# Side-chain replacements in a nanobody against a DUF2089 protein

The nanobody covers a mostly helical surface of a DUF2089 domain-containing protein from Planctomycetota. Aromatic and aliphatic side chains lie there among glutamates and arginines, next to a short connecting loop.

Target sequence: MALHPLESLSVEDKEFVLRFVLASGSLKDVAQAYGVSYPTLRTRLDQLIARLNEIAAGRTPDPMAELIASMVDRGQLGTKEAMRLLTTHRQSLAQTKEEQRG

Starting nanobody (VHH, 117 residues): QVQLVESGGGLVQAGDSLRLSCAASGRTSDIKSMGWFRQAPGKERERVASIVLFIAIIDYADSVKGRFTISRDNAKRTLYLQMNTLKPEDTAVYYCAALYGREWGYWGQGTQVTVSS

The two are predicted to dock like this:
Amino acid sequence: MALHPLESLSVEDKEFVLRFVLASGSLKDVAQAYGVSYPTLRTRLDQLIARLNEIAAGRTPDPMAELIASMVDRGQLGTKEAMRLLTTHRQSLAQTKEEQRG
Amino acid sequence: QVQLVESGGGLVQAGDSLRLSCAASGRTSDIKSMGWFRQAPGKERERVASIVLFIAIIDYADSVKGRFTISRDNAKRTLYLQMNTLKPEDTAVYYCAALYGREWGYWGQGTQVTVSS
Repeated sequence: MALHPLESLSVEDKEFVLRFVLASGSLKDVAQAYGVSYPTLRTRLDQLIARLNEIAAGRTPDPMAELIASMVDRGQLGTKEAMRLLTTHRQSLAQTKEEQRG
Repeated sequence: QVQLVESGGGLVQAGDSLRLSCAASGRTSDIKSMGWFRQAPGKERERVASIVLFIAIIDYADSVKGRFTISRDNAKRTLYLQMNTLKPEDTAVYYCAALYGREWGYWGQGTQVTVSS
């Protein structure tokens, strides 16, 4: 049968889901247990939700967007720079689709 | 029984960069997070940056966001802090620490960073 959307997640995302569920959905408890701030976890959860929504809708993950997000998470790229890269990337994809149509 | 040894501190001028290293040894398998803390004279110790090892979640203090970068090399069991655009207010003793259970229970001896104007 078709793969469950959770099976499509990376090992790291699966582990985050596990820890979140074991904490009964409390980001506050996860933050305290692992020494990170609530806003940082809120952002990570929002990114996971967006990824799961794309998978559930049948869309292929965007490898460039995932690479950029990973670099931000590791502190290798600033958030402002990441947004500029994502915007340019998505504009390039839209232009490619328009040109193929023509 | 985890031992943490910092290196890379020194005296630099404002605007300079430094890279701190923290070598971890011993039984490191149960460590959940690692981080860098700092303490200026007469101030309380504050968290500068931390990383959750199993899922690579990184958190920075607001005062260093965009200037400092935490990273680690799993093969060498080494934690790094790249400090760019240093300011005199970054002057402090910097400590490497490891989270065991729910407490930052393992600490290095600290390395002095001094930023002159």

All structures and binding outcomes here are computed predictions, with no measured affinities behind them. Numbering runs sequentially along each chain and follows no antibody scheme.

At the start, binder residues K32, S33, V52 and L99 gather around target Y34, and binder R102 touches target A33. In CDR2, I55 and I57 cover target E15, F16, L41 and R44, while S50 and D59 hydrogen-bond to the target loop G35–S37. Each variant is compared with its parent, the best design up to that point.

## 1. I55M

Replacing CDR2 residue I55 with methionine gives a better predicted binder. Like isoleucine, methionine lies against target E15 and F16 and keeps a backbone hydrogen bond to R44, but it also reaches target R19 and Y34. The longer, flexible side chain probably fits this surface more fully, outweighing the loss of binder R102's contact with target A33. I55M is carried forward.

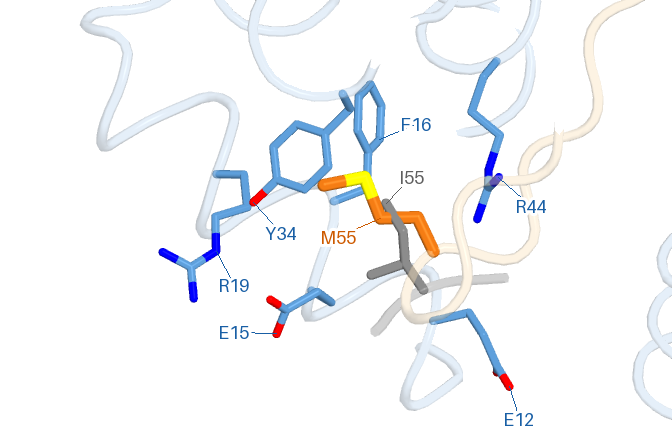
I55M, with the old side chain in gray, the new one in orange, and target E12, E15, F16, R19, Y34 and R44 in blue. In every panel, a dashed line is a polar contact in that particular model; some don't hold up in repeat predictions, and the text doesn't count them.

## 2. D59K

With D59K in CDR2, predicted affinity is far lower. The parent's aspartate sits against target V36, S37 and T40, hydrogen-bonding to the S37 backbone and the S37 and T40 side chains. The variant cannot be placed reliably on the target. Lysine is longer and its charged amine cannot accept hydrogen bonds, which likely makes it a poor partner for these groups.

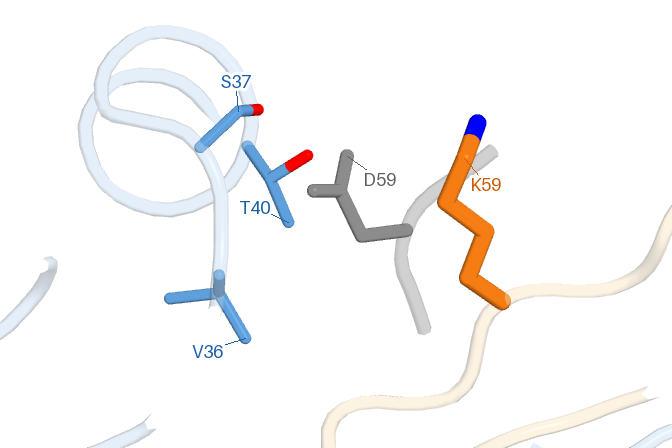
D59K beside target V36, S37 and T40.

## 3. D59E

D59E leaves predicted binding about the same. Glutamate reproduces the aspartate's contacts and hydrogen bonds, suggesting that the carboxylate matters more than its exact reach. Elsewhere, binder S50 loses its bond to target G35 and binder I57 leaves target L41, with no clear net cost. The parent keeps D59.

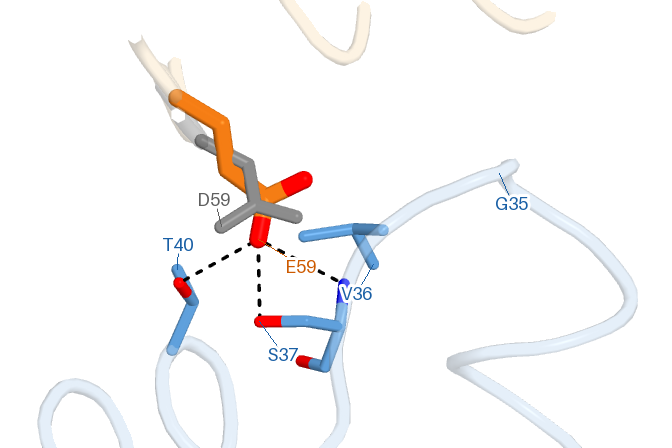
D59E with target G35, V36, S37 and T40.

## 4. D59Y

Tyrosine at the same position, D59Y, makes a much poorer predicted binder. No dependable model of the complex emerges, so the new contacts are unknown. A bulky ring with a neutral hydroxyl presumably cannot stand in for a compact carboxylate at target S37 and T40.

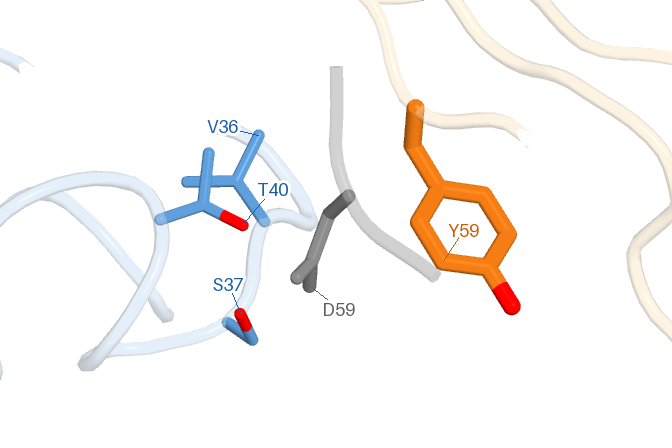
D59Y near target V36, S37 and T40.

## 5. V52F

The CDR2 replacement V52F is predicted to impair binding severely. Valine nestles against target Y34 and V36 in the parent, whereas the variant has no well-defined binding arrangement. Both side chains are hydrophobic, so the likely problem is too little room for a phenyl ring.

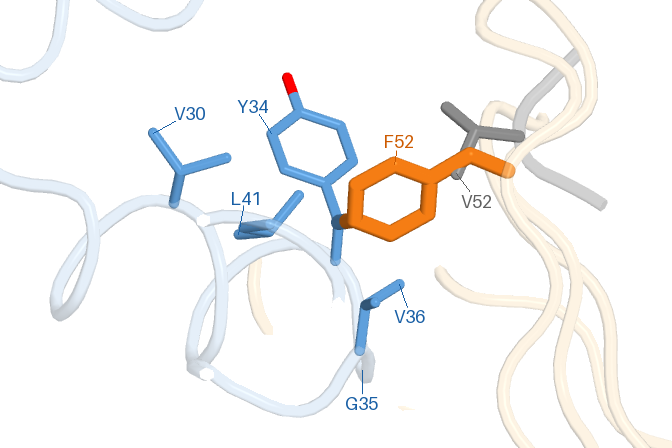
V52F among target V30, Y34, G35, V36 and L41.

## 6. L99A

L99A, in CDR3, ranks far lower than the parent. Leucine rests against target Y34, and with alanine the nanobody's position on the target becomes uncertain. A methyl group is probably too short to supply the same hydrophobic packing against the tyrosine.

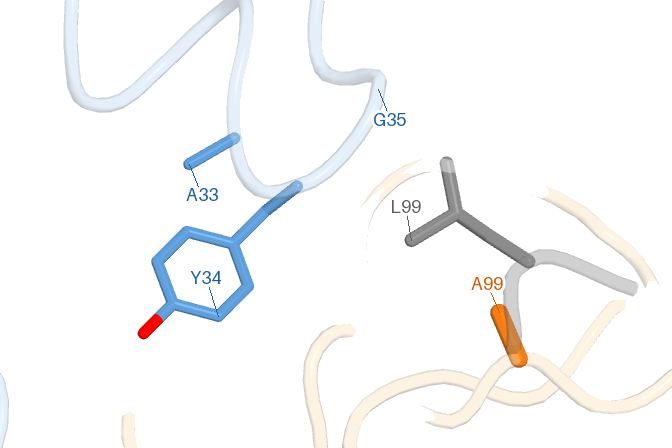
L99A alongside target A33, Y34 and G35.

## 7. D59G

Predicted affinity is lower with D59G. Glycine only grazes target T40, the aspartate's hydrogen bonds disappear, and binder S50 no longer bonds to target G35. The penalty is milder than for lysine or tyrosine, perhaps because glycine removes the carboxylate without adding bulk that must be accommodated.

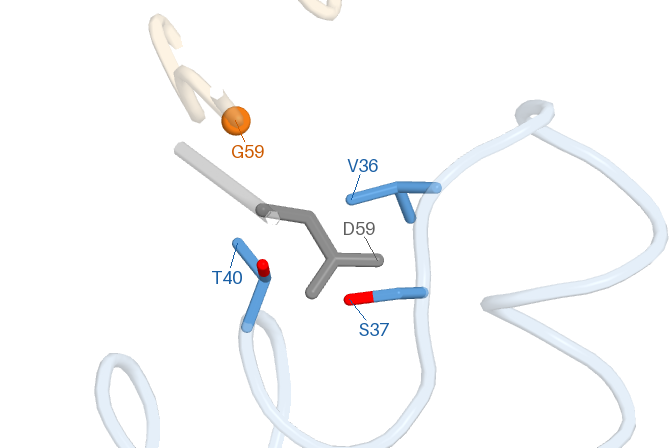
D59G opposite target V36, S37 and T40.

## 8. S50T

S50T, in CDR2, ranks about level with the parent. Serine and threonine both carry a hydroxyl, and both hydrogen-bond to the backbone of target G35. The added methyl appears to be tolerated without contributing, and S50 stays.

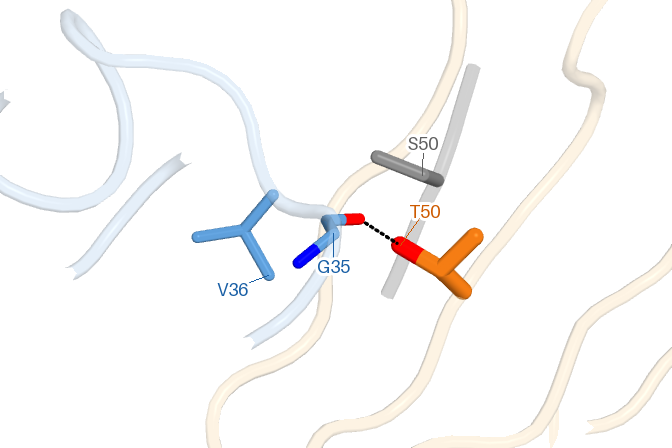
S50T next to target G35 and V36.

## 9. I58V

Shortening a CDR2 side chain with I58V makes little difference to predicted affinity. Isoleucine only brushes target T40, and valine has similarly faint contact with target T40, D73 and R74. This position seems to carry little of the interface, and the replacement is not kept.

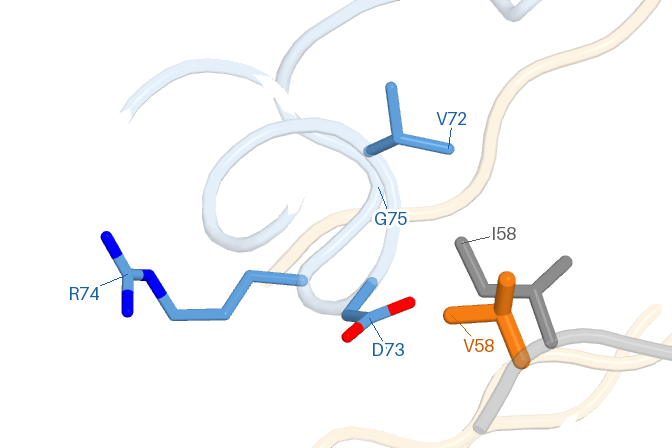
I58V with target V72, D73, R74 and G75.

## 10. I57W

The CDR2 variant I57W is a poorer predicted binder. Tryptophan keeps isoleucine's contacts with target L41 and R44 and adds F16, which I57 does not pack against in this parent. Binder F54 also gains contact with target V11 and E15.

However, binder M55 loses target R19 and its backbone hydrogen bond to R44, and binder A56 loses target E12. The large ring seems to shift the neighboring CDR2 residues, costing more than the new contacts return.

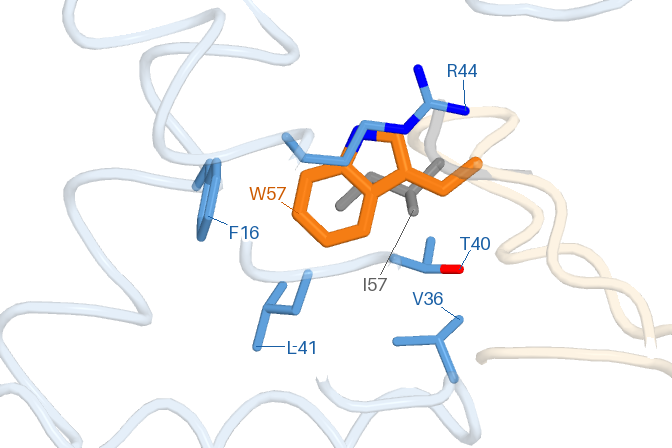
I57W among target F16, V36, T40, L41 and R44.

## 11. F54S

F54S, also in CDR2, is predicted to improve binding. Phenylalanine merely skims target E12 and E15, while serine settles against E15. A polar side chain plausibly suits this acidic patch better than a hydrophobic ring with little to pack against. The parent becomes I55M + F54S.

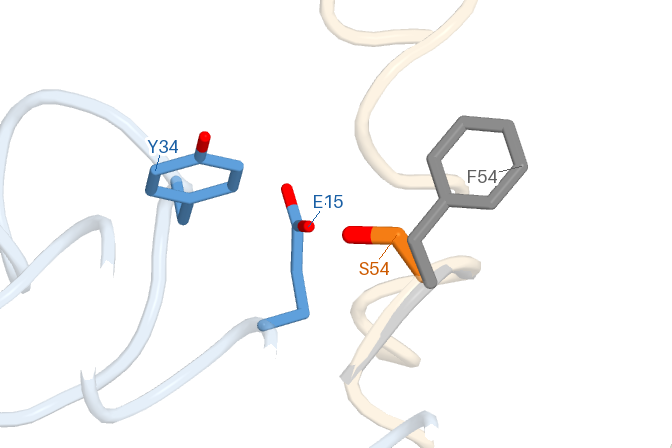
F54S near target E15 and Y34.

## 12. W104S

Predicted binding is essentially unchanged by W104S in CDR3. Tryptophan touches target G35, whereas serine has no persistent contact with the target. Meanwhile, binder I57 gains target F16 and binder V52 loses target V36. The tryptophan's contact may be minor, or these shifts may offset its loss. W104 remains.

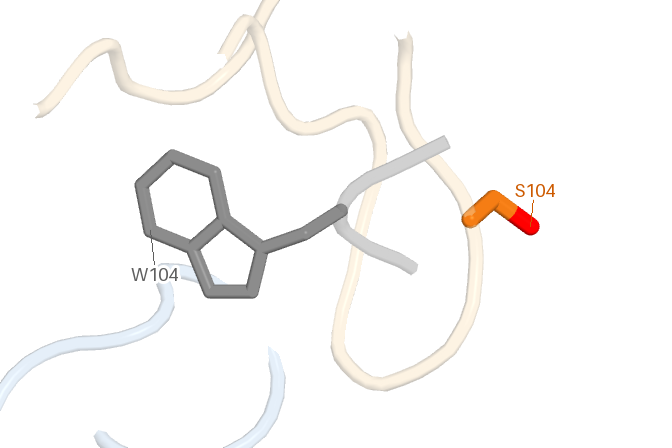
W104S, with the old binder overlaid on the new pose and no target residue close enough to be drawn.

## 13. V52A

V52A ranks higher than the parent. Alanine keeps valine's contact with target Y34 and gives up V36, while binder I57 gains target F16 and binder L99 gains target A33. Taken with V52F, this suggests a tight spot where a smaller side chain lets the surrounding residues fit more closely. The parent is now I55M + F54S + V52A.

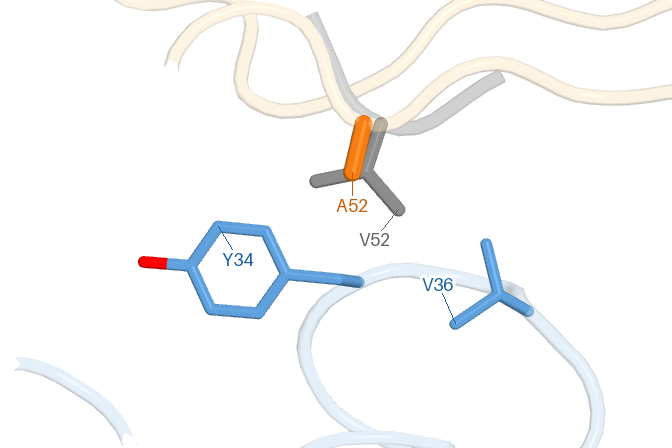
V52A beside target Y34 and V36.

## 14. S33P

In CDR1, S33P yields a far poorer predicted binder. Proline touches target Y34 but loses serine's hydrogen bond to that residue's backbone. Binder K32, S54 and I57 also lose target Y34, E15 and L41, respectively.

New contacts form between binder I57 and target V36 and between binder R102 and target Q32, the latter including a hydrogen bond, yet they do not compensate. Proline cannot donate a hydrogen bond and restricts the backbone, and either property could be responsible.

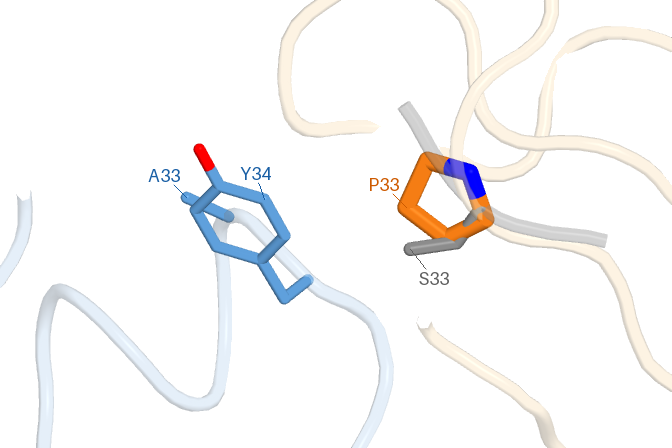
S33P with target A33 and Y34.

## 15. I57Y

Predicted affinity is much lower for I57Y. Tyrosine meets target F16, L41 and R44 just as isoleucine does, but binder L99 loses target A33. As with tryptophan, binder M55 loses target R19 and its backbone bond to R44. The repeated pattern suggests that a large aromatic side chain here disturbs the seating of M55.

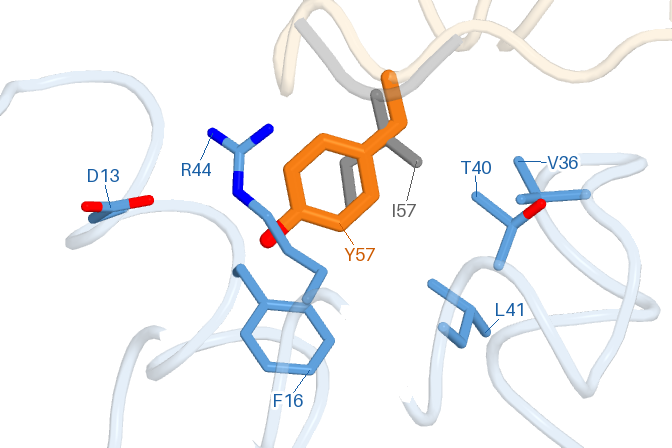
I57Y among target D13, F16, V36, T40, L41 and R44.

## 16. M55V

M55V is predicted to impair binding greatly. Valine retains target E15, F16 and Y34 and the backbone bond to R44, but falls short of R19. Binder L99 also loses both target A33 and Y34. Valine and isoleucine each rank below methionine, pointing to a preference for a long, unbranched side chain over a beta-branched one.

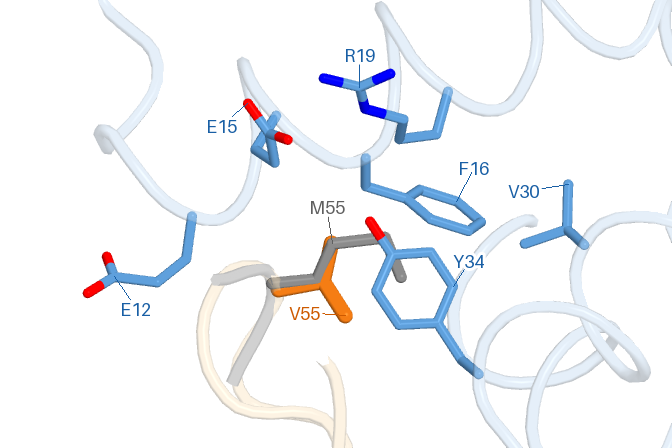
M55V with target E12, E15, F16, R19, V30 and Y34.

## 17. S54K

The S54K variant ranks about the same as its parent. Lysine lies against target E15 as serine does, and no salt bridge appears despite the opposite charges. Since a long polar residue does as well as a short one, the gain from F54S may owe more to removing the ring than to serine itself. S54 is retained.

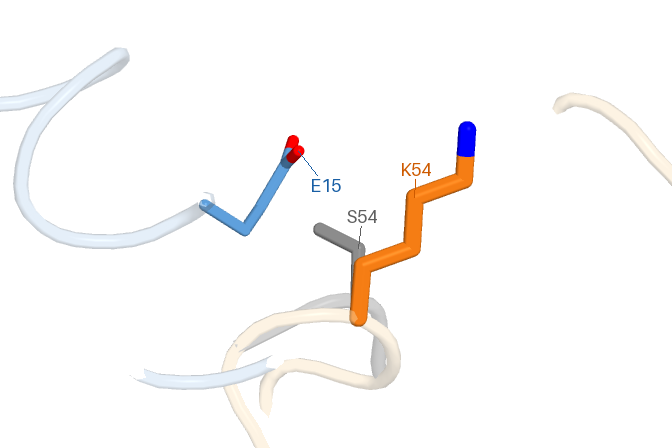
S54K beside target E15.

## The final design

The best design is V52A + F54S + I55M, with the sequence: QVQLVESGGGLVQAGDSLRLSCAASGRTSDIKSMGWFRQAPGKERERVASIALSMAIIDYADSVKGRFTISRDNAKRTLYLQMNTLKPEDTAVYYCAALYGREWGYWGQGTQVTVSS

It ranks far higher than the starting nanobody, and its interface is predicted with moderate confidence. All three replacements lie in CDR2. The framework also takes part, with binder R47 touching target V36 and hydrogen-bonding to the target's G35 backbone.

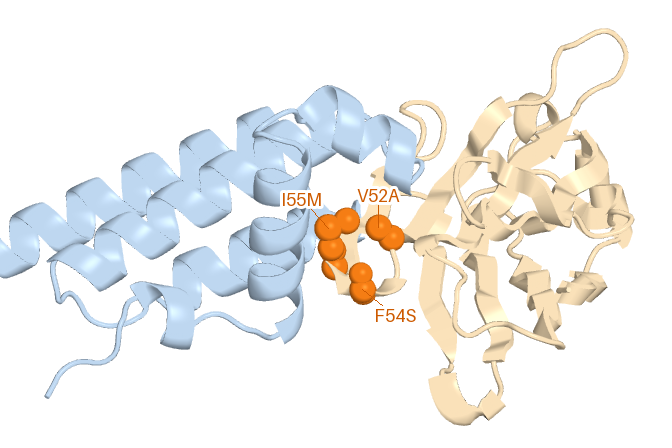
The final complex, with the target in pale blue, the binder in pale orange, and the side chains that differ from the start as orange spheres.

## What this target wants from a binder

The predictions favor nonaromatic, hydrophobic side chains over the target's helices. Methionine at binder position 55 spans target E15, F16, R19 and Y34, and isoleucine at 57 covers target F16, L41 and R44. Around target Y34, they favor a small alanine at binder position 52, the reach of leucine at 99, and a serine at 33 that bonds to the target backbone. Target S37 and T40 are best met by a carboxylate at binder position 59, either aspartate or glutamate.

Binder position 54 does better with a polar residue than with phenylalanine, while 50, 58 and 104 tolerate the replacements tried. The predictions disfavor aromatic rings at 52 and 57, beta-branched residues at 55, proline at 33, alanine at 99, and loss of the carboxylate at 59.